Side-chain replacements in a nanobody designed against a bacterial ester cyclase

The nanobody covers a largely nonpolar surface of a bacterial ester cyclase, formed by a proline-containing loop, the face of the helix that follows it, and a second loop bearing a methionine and a glutamate. All structures and effects on binding described here come from computation, and only experiments could confirm them.

Target sequence: MNIERLKQKMVEFETAINHANEALMQQLVDSQAPFYTPIATEPLYGAAGFLAVVHFLRSGFADVHWKLEEAVAEGNTVAVRWTCSGTHSGEFMGIPPTGKRFSICTMNFYRFNDQEQIVSDTAAEGMIGILRAIGAVS

Starting nanobody: QLQLVESGGGLVQAGGSMRLSCAASRNSNGYWMGWHRQAPGKQRELVAKIFFTVTTYADSVKGRFTISRDNTKNTVYLQMNSLKVEDTAVYYCAAELLLLRETYWGQGTQVTVSS

The predicted pose of the binder on its target:
Amino acid sequence: MNIERLKQKMVEFETAINHANEALMQQLVDSQAPFYTPIATEPLYGAAGFLAVVHFLRSGFADVHWKLEEAVAEGNTVAVRWTCSGTHSGEFMGIPPTGKRFSICTMNFYRFNDQEQIVSDTAAEGMIGILRAIGAVS
Amino acid sequence: QLQLVESGGGLVQAGGSMRLSCAASRNSNGYWMGWHRQAPGKQRELVAKIFFTVTTYADSVKGRFTISRDNTKNTVYLQMNSLKVEDTAVYYCAAELLLLRETYWGQGTQVTVSS
């Protein structure tokens, strides 16, 4: 697997998520790729799955933006560090808009098939995962 | 509070079509919007649900039913084609926000399919 091409695929993915570009996302993601997210009880699949999360964030954060900060590749895997930012401009998860901004670090492992399409995305869960497990948050 | 009001149910002959509507009292974009049904003596079951670009259907309705939504009207629709007697049930609209464990239900609308 050519790791420089896979890193370039992540640059294209950055464009796709920032523009909610369905056609580009369909080229970048295997249609059977499962995507696990706390906003669904079952995995979401393919480009539609990724875009559902993008649109969900846009509904509360009209200016949501992902900046690709670094990518490290080996074999068929690319690890990416993102900065995700936005302004709370719309109702989100029942919370009225506050006008507050966020800027957070997120990290993902993307695995590719032989056609250089994403077949899995594993995100860091962070402290929220621990807090939910012990019942400190829902 | 998010309130859901179903309409469009009634009596229809097998093979026919019917469209159900569910109006939400306010913006429901961040919710999984869906339809469940409960036939007499049976448990309520998922029929279809929609979340932005994602739709999910029960196997028993795939190819016959279509869920859609109009965000400008805060309304979700269930187009039911090729109806069968076994589709007879009370159909309930649901709005679910999983991270907050909130689920809102409509009052239900009866769909009766006669042979």

Residues are numbered sequentially along each chain, not by an antibody scheme. Each variant is made from the reference, the best design so far, and compared with it. The starting nanobody is the first reference.

T53V, in CDR2, is predicted to impair binding. The threonine hydrogen-bonds to the backbone of target Ala48 and Ala52 in the helix. Valine still rests against Ala48 but has no hydroxyl for those bonds, which probably explains the decline.

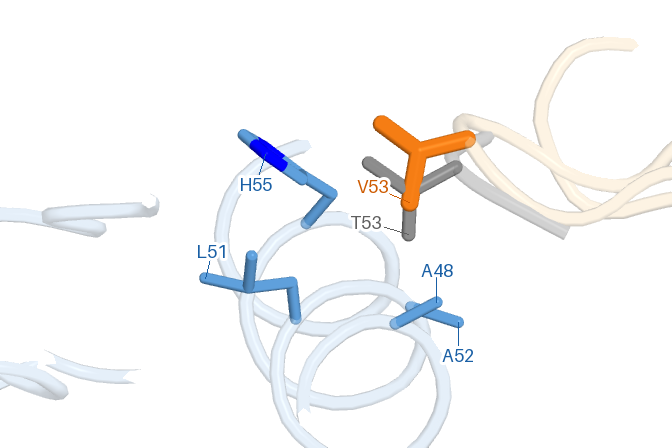
T53V beside target Ala48 and Ala52, with the old side chain in gray, the new one in orange and target residues in blue. Throughout, dashed lines are the polar contacts of just the one model drawn; the text goes by what most predictions agree on, which may be fewer bonds.

With F51H, also in CDR2, the nanobody is far less likely to bind, by the model. The phenylalanine lies against target Ile39, Ala52 and Phe56. The variant cannot be placed reliably on the target, so its contacts are unknown, but a polar imidazole plausibly suits this hydrophobic patch poorly.

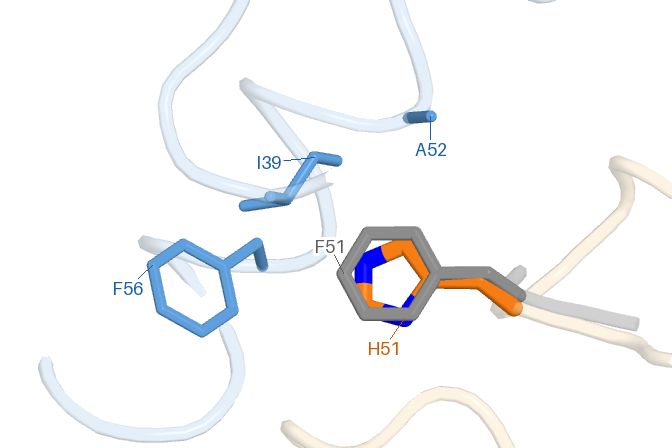
F51H with target Ile39, Ala52 and Phe56.

The adjacent replacement F52L is predicted to impair binding severely. The original ring spans target Ala52, His55, Phe56 and Ser59 along the helix. No dependable binding arrangement emerges with leucine, suggesting that hydrophobicity alone cannot substitute for a broad aromatic face.

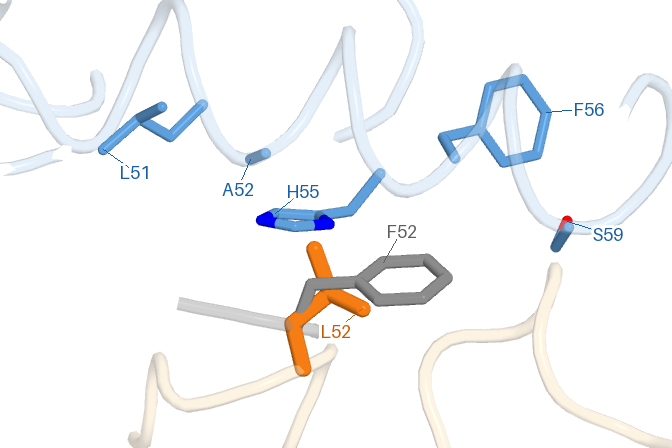
F52L with target Ala52, His55, Phe56 and Ser59.

Together, L97I and L98I in CDR3 leave predicted binding about the same. Binder residue 97 touches target Met93 either way, while residue 98 keeps target Ala40 and Thr41 and adds Ile39. The change in branching appears tolerated, but neither replacement is kept.

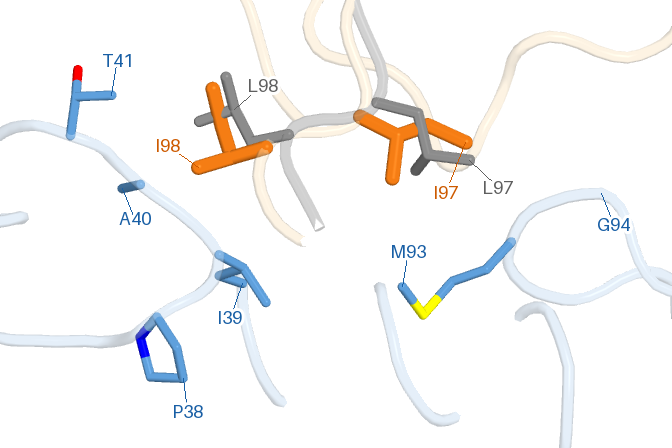
L97I and L98I with target Ile39, Ala40, Thr41 and Met93.

The T53M variant is about as likely to bind as the reference, by the model. Methionine gives up the threonine's hydrogen bonds but extends across target Ala48, Leu51, Ala52 and His55. This wider packing, which valine lacks, may offset the loss. The starting design remains the reference.

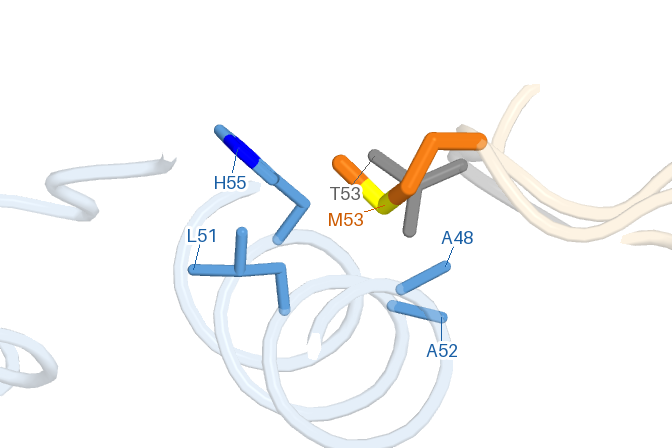
T53M with target Ala48, Leu51, Ala52 and His55.

V54Y, in CDR2, is predicted to improve binding. Valine touches target Leu44 and Ala48, where the first loop meets the helix. Tyrosine keeps both, reaches Gly49 and Ala52, and hydrogen-bonds to the backbone of target Tyr45. These gains apparently outweigh the contacts that binder Thr53 loses with target Ala48, and binder Phe52 with target Ala52. This variant becomes the reference.

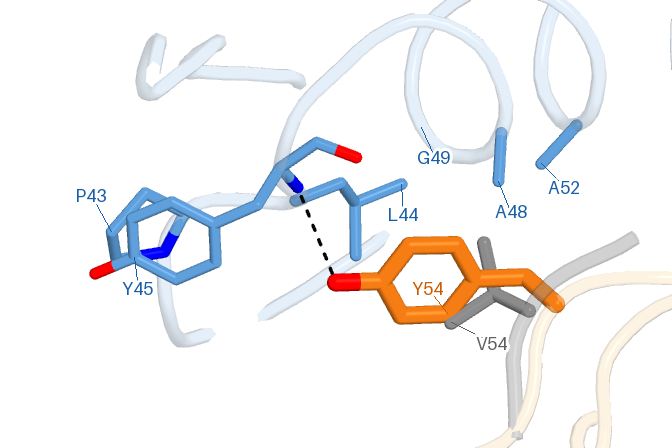
V54Y with target Leu44, Tyr45, Ala48, Gly49 and Ala52.

By the model, L98P makes binding more likely. Leucine lies along target Ala40 and Thr41, whereas proline meets Ile39, Phe56 and Met93, hydrophobic residues from both loops and the helix. The benefit may come from this placement or from proline stiffening CDR3. Although binder Phe51 loses touch with target Ala52, the replacement is carried forward with Tyr54.

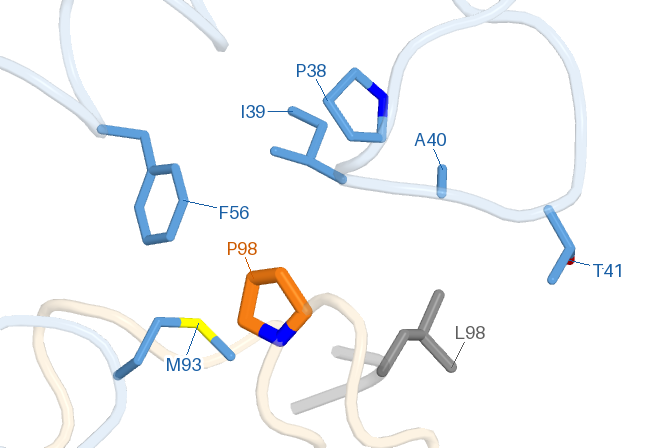
L98P with target Ile39, Ala40, Thr41, Phe56 and Met93.

Combining F51L with the CDR3 replacement L100M impairs predicted binding. Binder Leu51 retains target Ile39 but no longer reaches Phe56, while binder residue 100 contacts target Met93 as before. The lost aromatic pairing is a plausible cause, though neither replacement is tested alone.

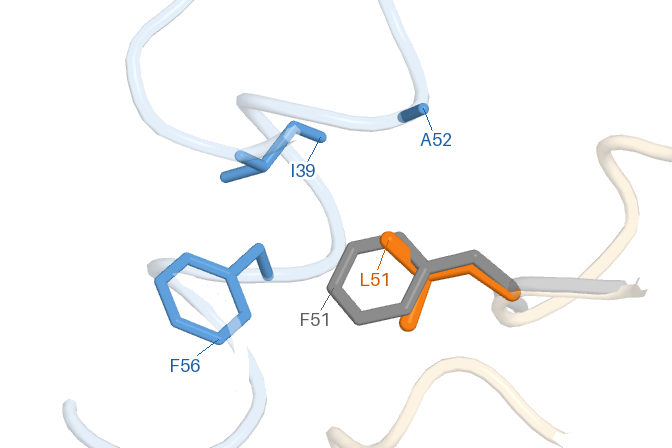
F51L with target Ile39, Ala52 and Phe56.

P98F yields a variant that the model finds less likely to bind. Phenylalanine lies along the target loop from Pro38 to Thr41, giving up Phe56 and Met93, and binder Asn27 loses a hydrogen bond to target Glu91. Where this side chain sits seems to matter more than its bulk.

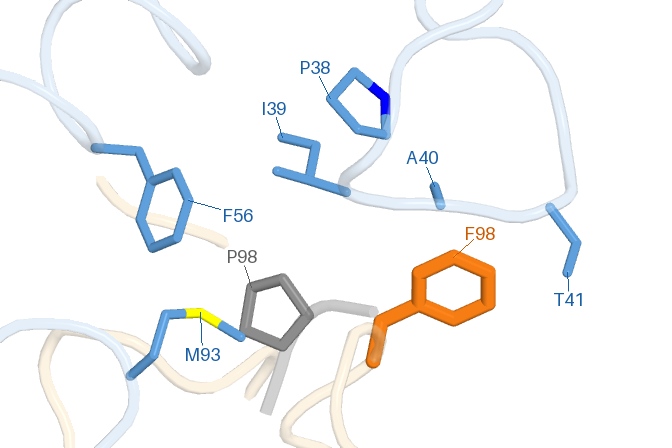
P98F with target Pro38 to Thr41, Phe56 and Met93.

The pairing of N27H in CDR1 with F51W is predicted to impair binding greatly. Histidine only grazes target Glu91, to which asparagine hydrogen-bonds. Tryptophan adds target Ala52 and Val53 to the phenylalanine's contacts, but binder Trp32 loses its hydrogen bond to the target Ile39 backbone. Binder Pro98 also leaves Ile39, and binder Leu99 shifts from target Pro38 to Ile39. The larger ring may displace its neighbors, although the two replacements' effects cannot be separated.

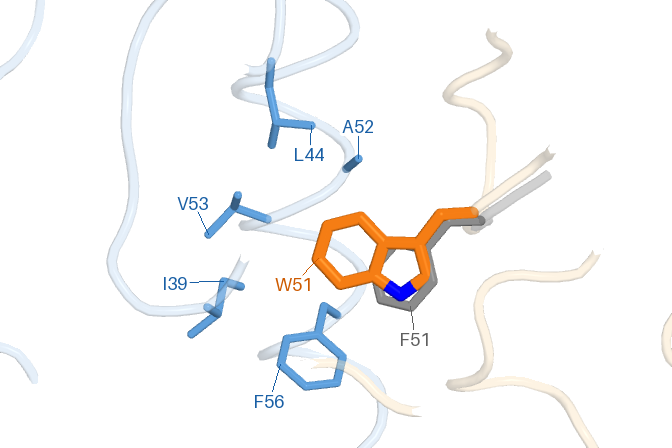
F51W with target Ile39, Ala52, Val53 and Phe56.

W32L, in CDR1, lowers the modelled likelihood of binding. Tryptophan hydrogen-bonds to the target Ile39 backbone and covers Ala40 and Leu44, whereas leucine has no side-chain donor and scarcely reaches the loop. A salt bridge between binder Lys49 and target Glu42 also disappears. New contacts elsewhere, including a hydrogen bond from the binder Leu99 backbone to target Arg132, apparently fail to compensate.

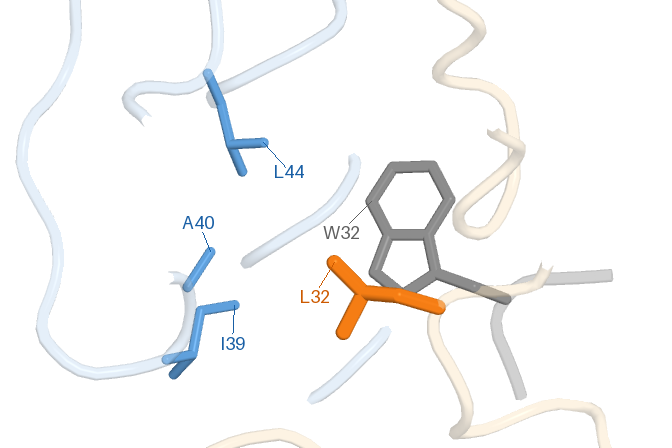
W32L with target Ile39, Ala40 and Leu44.

Reversing a CDR3 charge with R101D has little effect on predicted binding. Arginine leans on target Thr41, while aspartate makes no lasting contact, so this interaction seems to contribute little. The reference keeps arginine.

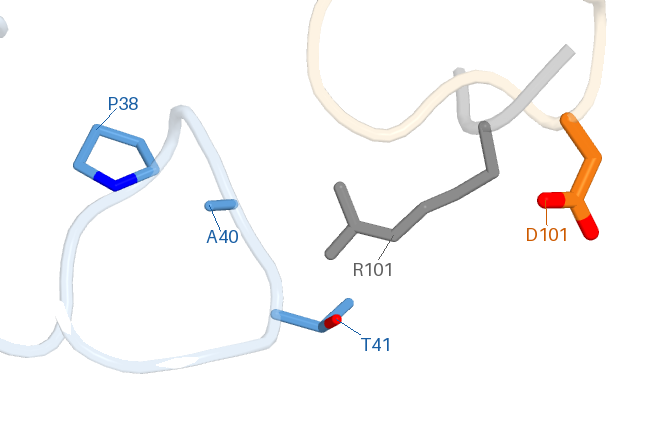
R101D with target Pro38, Ala40 and Thr41.

A variant carrying N27D and L99N is, by the model, about as likely to bind as the reference. Binder residue 27 loses its hydrogen bond to target Glu91, and residue 99 its packing against target Pro38 and Met93. The contacts do not explain why these losses are tolerated. Neither replacement is retained.

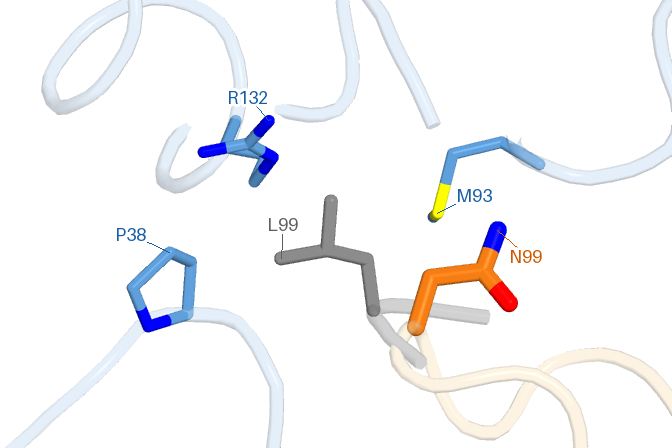
L99N with target Pro38, Met93 and Arg132.

Y54N is predicted to impair binding sharply. Asparagine touches target Ala48 and hydrogen-bonds to its backbone, but lacks the tyrosine's contacts with Leu44, Tyr45 and Gly49. Binder Asn27 and Phe52 also part from target Glu91 and Ser59, respectively. A short polar group seemingly cannot replace the ring's reach and nonpolar area.

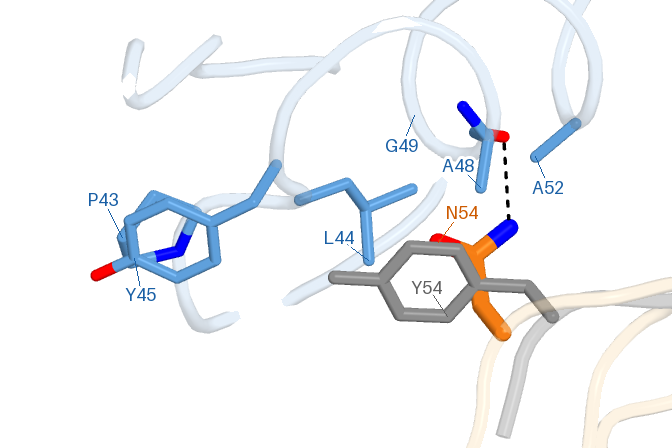
Y54N with target Leu44, Tyr45, Ala48 and Gly49.

With P98R, binding becomes less likely in the model. Arginine lies against target Ile39, Ala40 and Thr41 and misses Phe56 and Met93. Leucine, isoleucine and phenylalanine at this position miss them too, supporting the inference that proline's advantage involves these residues.

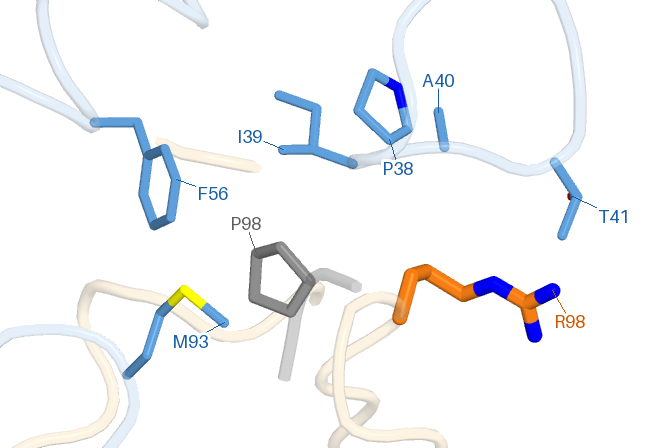
P98R with target Ile39, Ala40, Thr41, Phe56 and Met93.

T53G and L99I together are predicted to improve binding. In the reference, binder Thr53 only brushes target His55, so glycine, with no stable contact, sacrifices little. Binder Ile99 keeps target Pro38 and Met93, adds Ile39 and forms a backbone-to-backbone hydrogen bond with Pro38. Binder Phe52 regains target Ala52 and binder Leu100 reaches target Ser138, while binder Asn27 releases target Glu91. Neither replacement can be credited alone, and both enter the reference.

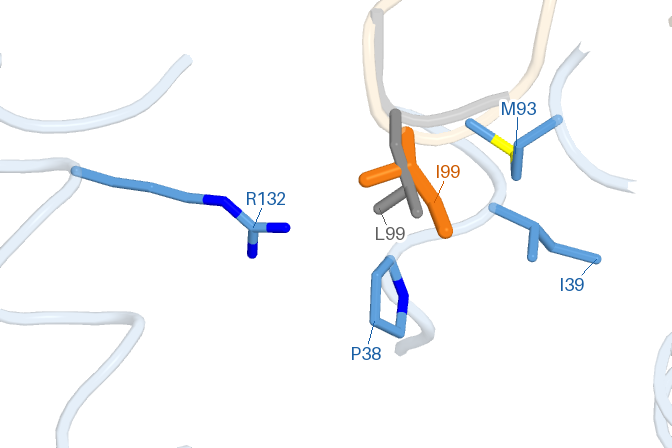
L99I with target Pro38, Ile39 and Met93.

W32I makes the nanobody less likely to bind, by the model. Like leucine, isoleucine hardly touches target Ile39 and Ala40, losing the tryptophan's hydrogen bond and its contact with Leu44. The backbone hydrogen bond of binder Ile99 also moves from target Pro38 to Ile39. Both aliphatic replacements point to a need for the indole's size, its hydrogen-bond donor, or both.

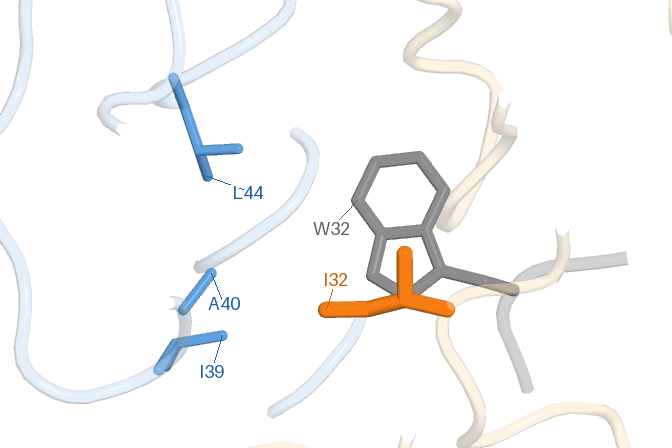
W32I with target Ile39, Ala40 and Leu44.

The best design overall carries T53G, V54Y, L98P and L99I. By the model, it is far more likely to bind than the starting nanobody, and its interface is predicted with confidence.

Final nanobody: QLQLVESGGGLVQAGGSMRLSCAASRNSNGYWMGWHRQAPGKQRELVAKIFFGYTTYADSVKGRFTISRDNTKNTVYLQMNSLKVEDTAVYYCAAELPILRETYWGQGTQVTVSS

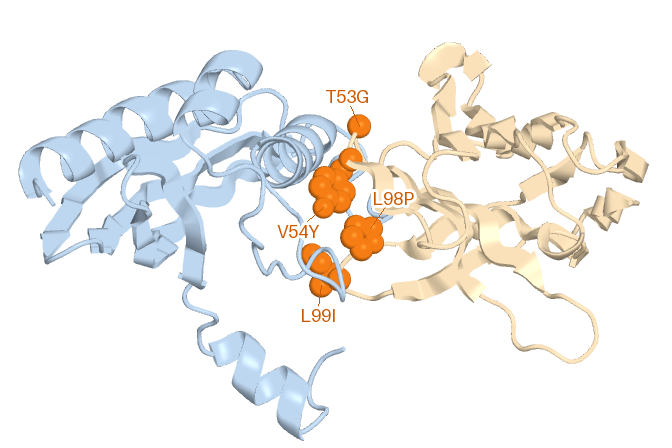
The final complex, with the target in pale blue, the nanobody in pale orange and side chains that differ from the start as orange spheres.

Against this target, the predictions favor an interface carried by aromatic binder residues. Trp32 and Tyr54 each combine packing with a hydrogen bond to the target backbone, at Ile39 and Tyr45 respectively. Binder Phe51 covers target Ile39 and Phe56, and binder Phe52 lies along the helix. In CDR3, they favor proline at position 98, set among target Ile39, Phe56 and Met93. Binder Ile99 is favored in combination with Gly53, although positions 97, 99 and 101 appear tolerant of the changes tried.

The predictions disfavor aliphatic residues at binder position 32, leucine at 52, asparagine at 54, and phenylalanine or arginine in place of Pro98. Valine at 53 is also unfavorable where the threonine it replaces hydrogen-bonds to the helix. Binder Phe51 is best retained, since every variant that alters it has poorer predicted binding, though only histidine is tested alone.